# Editing a minibinder against a DUF192 domain-containing protein

The target is a DUF192 domain-containing protein from Acidithiobacillus.

Target sequence: MSRPGSIWRGGQCLWPRARIADDALSRAWGLLGKHRLEPEQALWLTPCAGVHMWGMRFPLDLLWLDAHGRILALREGLQPWRWAWPGQEGVVATVEAAAGSIERLGLAPGQDLEWRDAMAADLPPLAV

Starting minibinder: SKEIEDRAQDEIAKVVQEFLADVLKKRRAQGPLSKAEVNALVDKAAEGVAKIMDEAFPNNPNRPSLDELRLIFKVLYVVAALED

The predicted pose of the binder on its target:
């Protein structure tokens, strides 16, 4: 459904255990059923410009990206049972990360993120 | 504005919570719902959310479509059914 990979800012791997959800069902499932995200985990949703937390069990940090992977907007600590949509045009993708990740990684509008698909040799050690 | 957004969030949360409550109540009373019953609950919830979003965020280009909302509620139904 979603598939594994990693998310990078230039030469720095920010989330080595990321997943990408690029079809309607994987996007709708999102993180439902999980109890938390680890700091090394994130979900890249595309196409996606809005997030609901209906039925979620933990808060998230959100990044909204344009078609080039540039951060257009951020939301820290979106709580369960809430939703968020950015007002900006040009949003193509949403990244969901553990609450606190924006502060920890110094994420800001204007930074460029890149999705990289996993290859068998690139997969992180099994610990998920 | 923040006040408009907060009211819309509360109204939407009520629609979602009512949907989940209706699903669980009906499942407790009769067991698994028919496809028609699921679709009726999904449509009611999705249309309720869409109306609230249309009123609160008429110019936001990033609102989900009605079909996207229906899919979200179908997934919520499945999750609720699995946890029941």
């Amino acid at each position: 459904m979603s598939r594994p990979g990693s998310i990078w800012r230039g030469g720095q791997c920010l989330w080595p255990r990321a997943r990408i959800a690029d079809d309607a069902l994987s996007r709708a499932w999102g993180l439902l059923g999980k109890h938390r995200l680890e700091p090394e985990q994130a979900l890249w949703l595309t196409p996606c410009a809005g997030v609901h937390m209906w039925g979620m069990r933990f808060p998230l940090d959100l990044l909204w990206l344009d078609a080039h992977g540039r951060i257009l907007a951020l939301r820290e600590g979106l709580q369960p049972w809430r939703w968020a949509w950015p007002g900006q045009e040009g949003v193509v993708a949403t990244v969901e990360a553990a609450a606190g990740s924006i502060e920890r990684l110094g994420l800001a509008p204007g930074q460029d993120l890149e999705w990289r698909d996993a290859m068998a040799a690139d997969l992180p050690p099994l610990a998920v | 504005s923040k006040e408009i957004e907060d009211r819309a969030q509360d109204e939407i949360a009520k629609v979602v919570q009512e949907f989940l409550a209706d699903v669980l109540k009906k499942r407790r009373a009769q067991g698994p719902l028919s496809k028609a019953e699921v679709n009726a609950l999904v449509d009611k919830a999705a249309e309720g959310v869409a109306k609230i979003m249309d009123e609160a965020f008429p110019n936001n280009p990033n609102r989900p479509s009605l079909d996207e909302l229906r899919l979200i509620f179908k997934v919520l139904y499945v999750v609720a059914a699995l946890e029941d």

All structures and effects described here are computed predictions, not measurements, and may not reflect real binding.

## Helix 1 and target R82 and W83

Trial 1 makes D6E/Q9E/P61G, and the predicted effect on affinity is detrimental. In helix 1 of the starting binder, D6 forms a salt bridge with target R82, while Q9 packs on target R82 and W83 and hydrogen-bonds to the W83 backbone and side chain. Binder P61, in the loop, only grazes the target. The variant cannot be placed reliably on the target, so no single edit can be blamed. The starting sequence remains the working design.

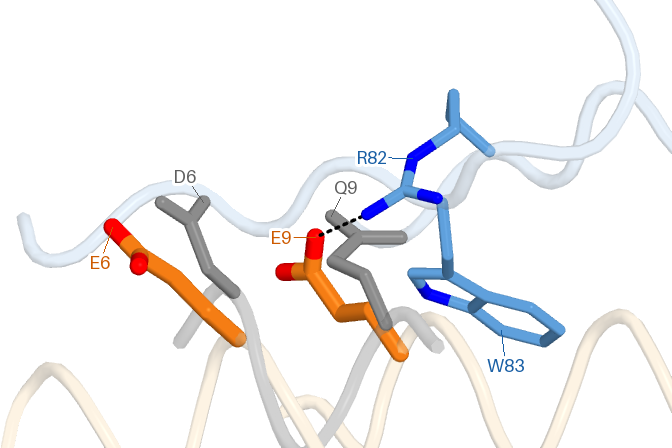
Q9E and D6E beside target R82 and W83, with old side chains in gray, new ones in orange and target residues in blue. Dashes in these pictures mark polar contacts in a single prediction; the text counts only contacts that most of the models share.

Trial 2 makes Q9N. The variant's predicted affinity is higher than that of the working design. The shorter amide keeps the packing on target R82 and W83 and the backbone hydrogen bond, but loses the bond to the W83 side chain. Binder P64 and L69 now pack on W83 as F57 leaves it, and binder E5 gains a salt bridge with target R75. Any benefit may lie in this rearrangement, since position 9 itself gains nothing. Q9N is carried forward.

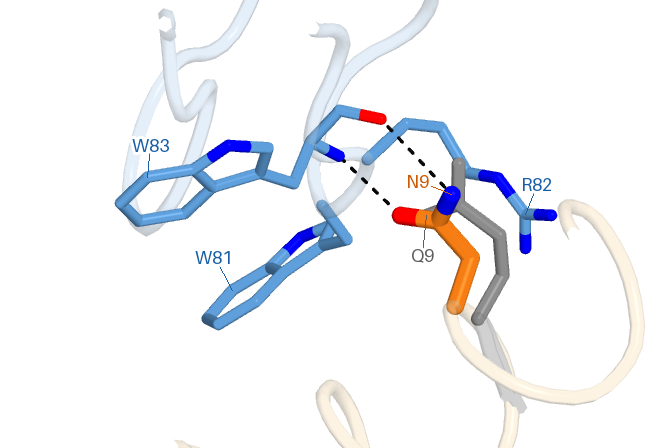
Q9N beside target W81, R82 and W83.

In trial 3, D6E/N9Q/Q17K appears to have no effect on predicted binding. Binder E6 keeps the salt bridge with target R82, Q9 recovers its bond to the target W83 side chain, and K17 packs on target W81, which Q17 only brushes. Meanwhile, the binder loop loses its contacts with target P86. Gains and losses may cancel, and the edits are not kept.

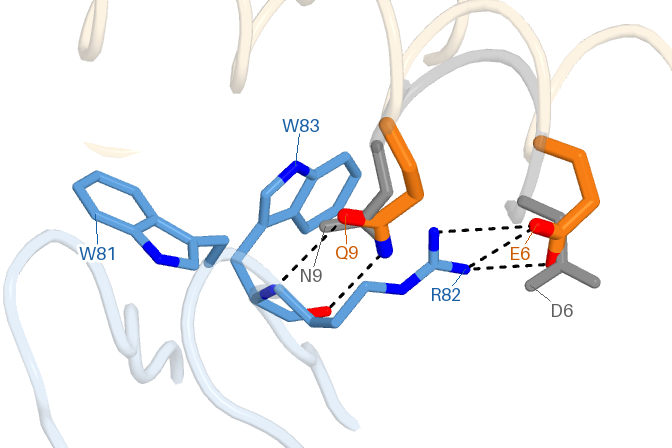
N9Q and D6E beside target W81, R82 and W83.

## The loop, helix 1 and the target tryptophans

Trial 4 makes F57W in the binder loop, with a detrimental effect on predicted affinity. Both rings pack on target W85, so the larger one finds no new partner. Binder N60 and N62 lose contact with target P86, but they also do so in trial 3 without a net penalty, so the contacts do not clearly explain the result. F57 stays.

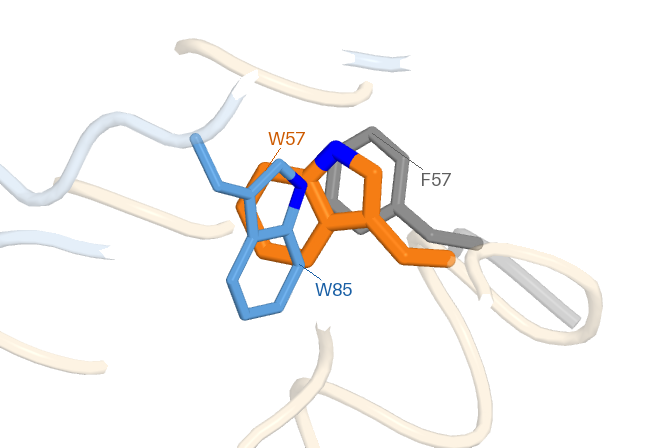
F57W beside target W85.

Trial 5 makes N60R, and the modelled affinity is about the same as the working design's. This binder loop residue exchanges a hydrogen bond to the backbone of target P86 for one to the backbone of W85, and also packs on W85. The trade seems even, and N60 is retained.

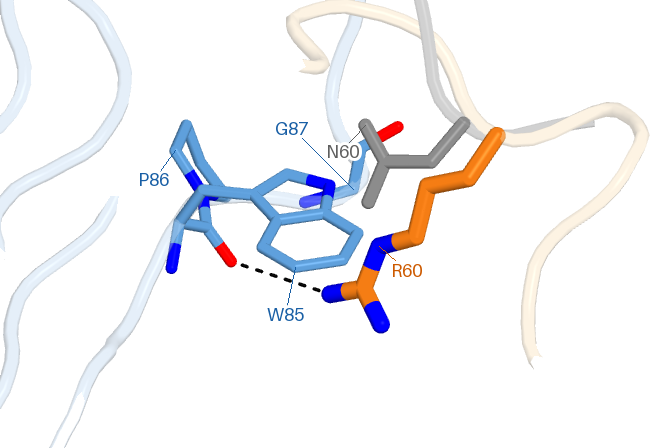
N60R beside target W85, P86 and G87.

A13S, in trial 6, appears to leave predicted binding unchanged. Alanine and serine at this helix 1 position both make only marginal contact with target W81, and the added hydroxyl finds no partner on the target. The edit is dropped.

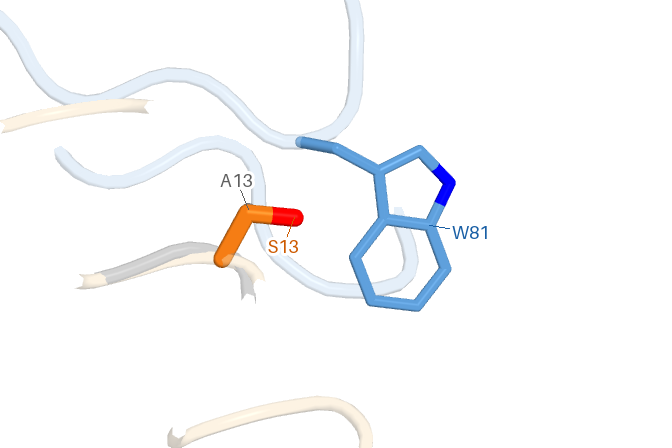
A13S beside target W81.

Trial 7 makes P64F in the binder loop. Its predicted effect on affinity is strongly beneficial. Proline packs only on target W83, whereas phenylalanine also reaches target H52 and W54. Nearby, binder M53 moves from target W85 to W54, and binder F57 returns to W83. The phenyl ring probably fills a space among the target's aromatic side chains, burying surface that the compact proline cannot cover. P64F joins the working design.

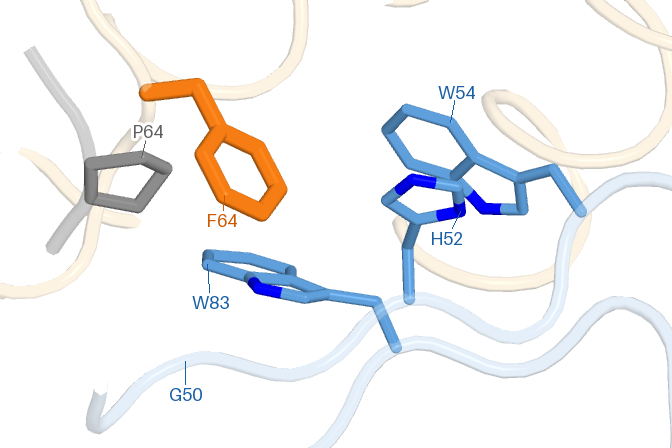
P64F beside target G50, H52, W54 and W83.

## Nonpolar packing by helices 3 and 1

Trial 8 makes L71W, and the variant's computed affinity is lower than the working design's. In binder helix 3, L71 rests on A24, L25 and A28 of a target helix, while tryptophan keeps only A28. Binder Q17 and L20 also lose target W81. The rigid indole seems to fit this surface poorly and may shift the whole binder. L71 stays.

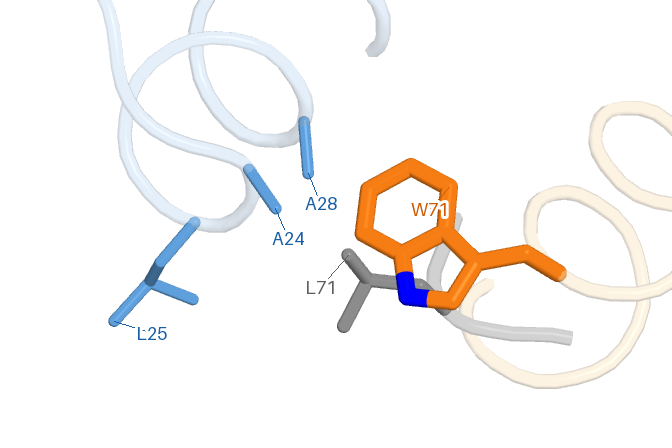
L71W beside target A24, L25 and A28.

In trial 9, L20V appears to impair predicted binding severely. L20, in binder helix 1, packs on target W81, but valine makes no lasting contact with the target. Binder F64 also loses target W83. Valine is still nonpolar, so the likely problem is its shorter reach, perhaps together with its weaker preference for helices. The edit is rejected.

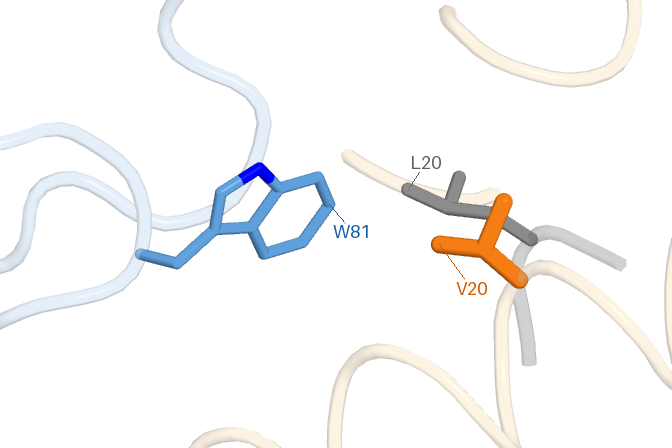
L20V beside target W81.

Trial 10 makes L76F in helix 3, with a strongly detrimental effect on expected affinity. Leucine packs on target L32 and W54, and phenylalanine keeps only W54. Binder V16 and Q17 lose target W81, and binder M53 loses W54. The ring may be too bulky here, disturbing the packing around it. L76 is retained.

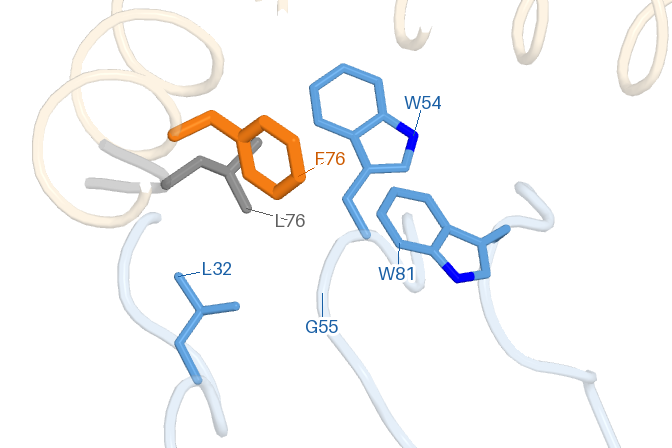
L76F beside target L32, W54, G55 and W81.

## The loop and helix 1 around target R82 to Q88

Trial 11 makes N62H, and the predicted affinity is about equal to the working design's. Asparagine at this binder loop position packs on target W85, and histidine adds target A49 and P86. The broader contact brings no evident advantage, so N62 stays.

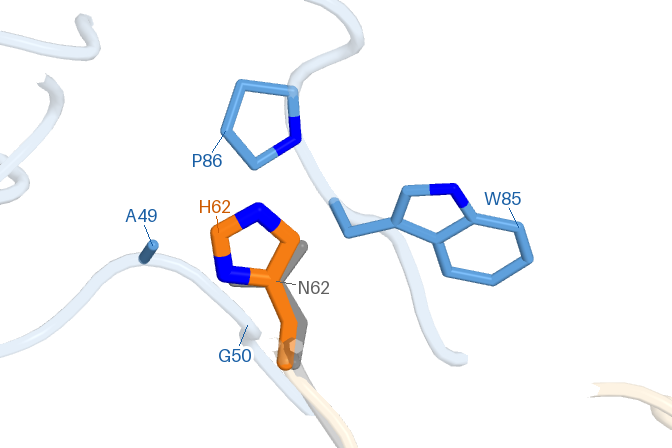
N62H beside target A49, G50, W85 and P86.

N9Q/V16I/F64P, in trial 12, appears to weaken modelled binding greatly. Binder Q9 makes the same contacts as N9. Binder I16 keeps target W54 but loses W81. Proline at binder position 64 touches target W85 and gives up H52, W54 and W83. Given trial 7, removal of the ring is a likely cause, although the other edits may contribute. None is kept.

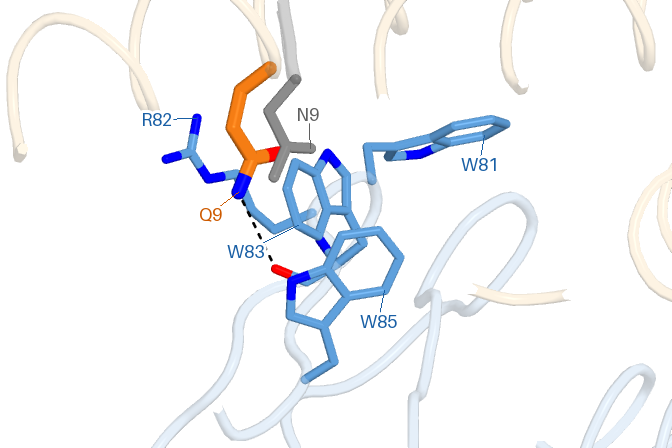
N9Q beside target W81, R82, W83 and W85.

Trial 13 makes N9Q/Q17K/N62Y, and the predicted effect on affinity is beneficial. Binder Q9 and K17 keep the contacts of the residues they replace. Binder Y62 extends the packing from target W85 to A49 and P86 and hydrogen-bonds to the backbone of target Q88. Histidine reaches the same packing partners in trial 11 without that bond, so the longer, hydroxyl-bearing ring is a plausible contributor, but no variant isolates it. All three edits are carried forward, which restores the original glutamine at position 9.

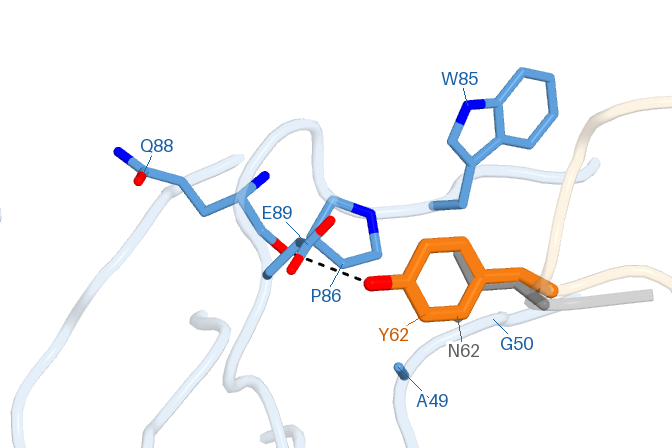
N62Y beside target A49, G50, W85, P86, Q88 and E89.

Trial 14 makes D6E alone. The variant's expected affinity is about the same as the working design's. Either acid in binder helix 1 forms the salt bridge with target R82, whose flexible side chain can presumably accommodate both lengths. D6 stays.

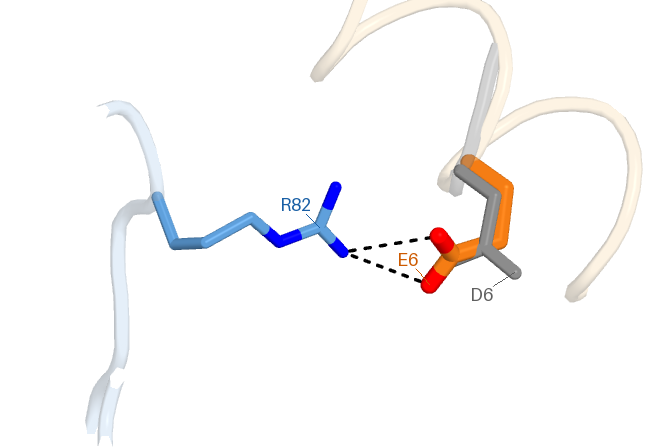
D6E beside target R82.

In trial 15, N60I/R63L/F64S appears to impair predicted binding greatly. In the binder loop, I60 keeps target W85 but loses W83, and L63 gives up the faint contact of R63 with W83. Binder F64 packs on target G50, H52, W54 and W83, whereas serine holds none of them. A small polar residue probably leaves this aromatic site unfilled, though the edits are not tested separately. They are discarded.

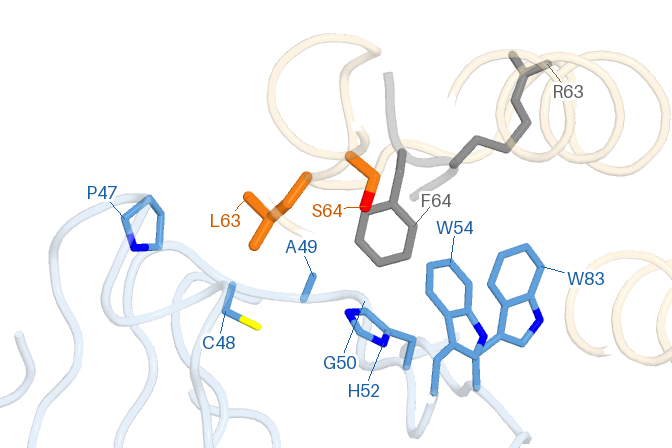
F64S and R63L beside target P47, C48, A49, G50, H52, W54 and W83.

## Helices 2 and 3 and the region around target W54

Trial 16 makes Y77H, and no effect on affinity is expected. Neither residue at this position in binder helix 3 makes a stable contact with the target, which is consistent with the neutral result. Y77 is retained.

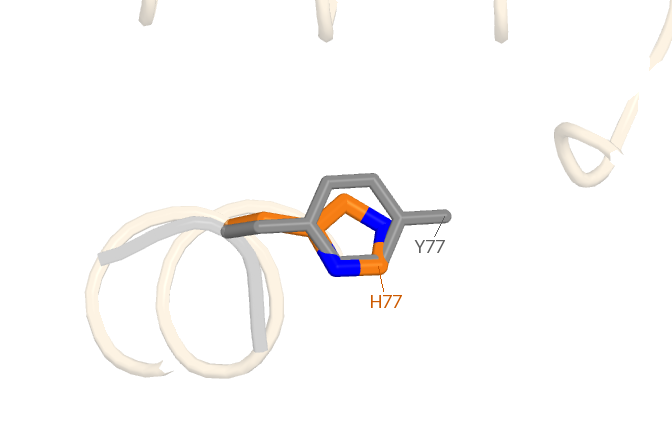
Y77H, with no target residue close enough to be drawn.

Trial 17 makes Q9R/F64V/I72V, and the computed affinity is far lower than the working design's. The edits put a positive charge next to target R82 and shrink binder F64 and I72, both of which pack on target H52 and W54. Charge repulsion and lost packing are both plausible, but the variant has no dependable binding pose from which to judge them. The working design is unchanged.

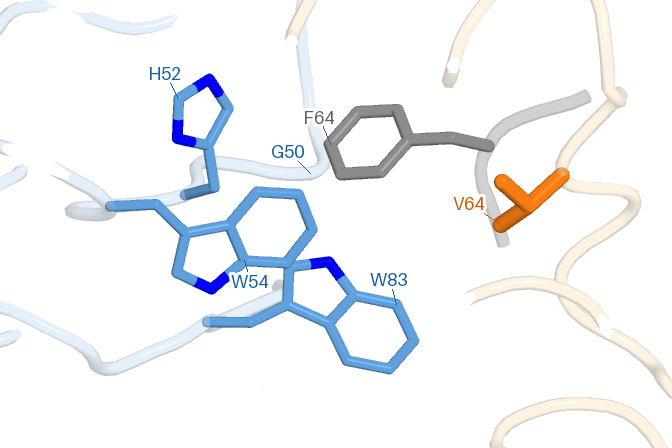
F64V, with the variant laid onto the working design's pose, beside target G50, H52, W54 and W83.

L76W, in trial 18, appears to reduce predicted binding sharply. Binder L76 packs on target L32 in the working design, and tryptophan adds target W54 and G55. However, binder I72 loses W54 and binder L20 loses target W81. As with phenylalanine in trial 10, a large ring seems to displace neighboring contacts, even though this one touches more of the target. L76 stays.

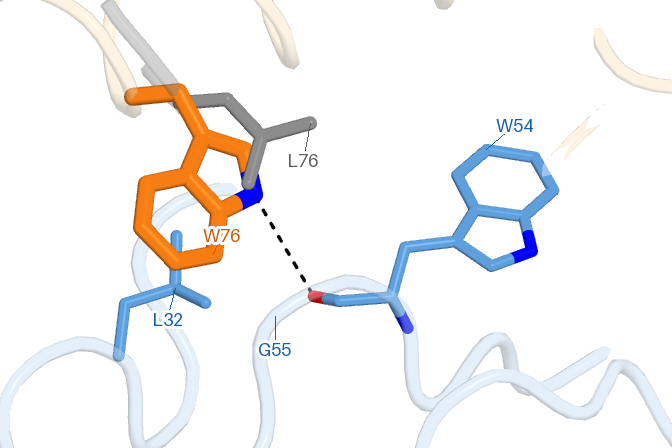
L76W beside target L32, W54 and G55.

Trial 19 makes A50S in binder helix 2, with no predicted effect on affinity. Neither side chain engages the target consistently, and the edit is not kept.

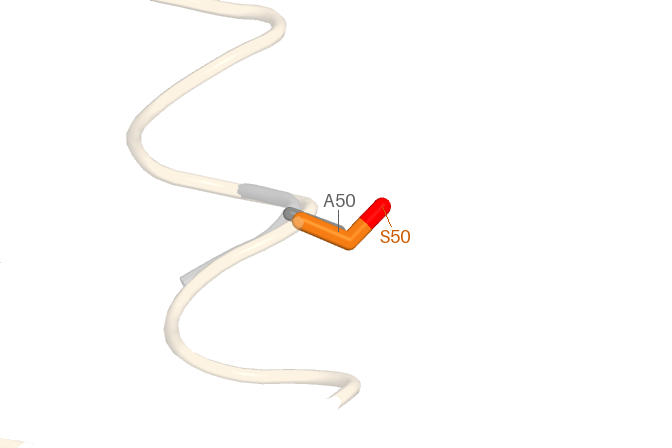
A50S, with no target residue close enough to be drawn.

## The resulting interface

The best design is the one from trial 13, which differs from the start by Q17K/N62Y/P64F. Its interface is modelled with confidence, and its predicted binding is far better than that of the starting design.

Final sequence: SKEIEDRAQDEIAKVVKEFLADVLKKRRAQGPLSKAEVNALVDKAAEGVAKIMDEAFPNNPYRFSLDELRLIFKVLYVVAALED

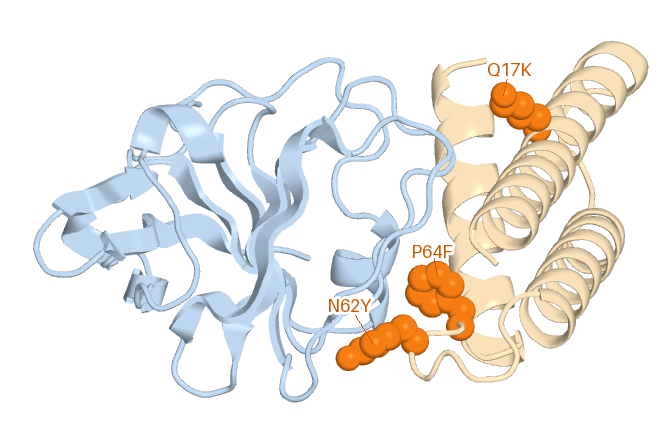
The whole final complex, with the target in pale blue, the binder in pale orange and the side chains that differ from the start as orange spheres.

The predictions favor a binder that covers the target's tryptophans with closely fitted nonpolar side chains. The clearest gain comes from phenylalanine at binder position 64, against target G50, H52, W54 and W83. Every variant that replaces it with a smaller residue is predicted to bind far worse, although each carries other edits. Binder M53 and F57 pack on the same tryptophan-rich region. Tyrosine at binder position 62, lying on target A49, W85 and P86 and bonding to the Q88 backbone, is favored as part of a combined change.

In helix 1, the predictions favor leucine over valine at position 20, where it reaches target W81 alongside binder V16 and K17. Binder D6 and D10 pair with target R82, and glutamate serves equally at position 6. An amide at binder position 9 hydrogen-bonds to the target W83 backbone. Both variants with a charge there lose a reliable pose, though neither isolates that edit.

Helix 3 presents medium-sized aliphatic side chains: L71 on target A24, L25 and A28, I72 on target H52 and W54, L76 on target L32, and V75, V78 and V79 on target W29. Binder E83 adds a salt bridge with target R57. The predictions disfavor tryptophan at binder positions 57 and 71, and both phenylalanine and tryptophan at 76, while the edits tried at 13, 50 and 77 make little difference. Added bulk is favored where it seems to fill open space, and is best avoided where it displaces existing packing.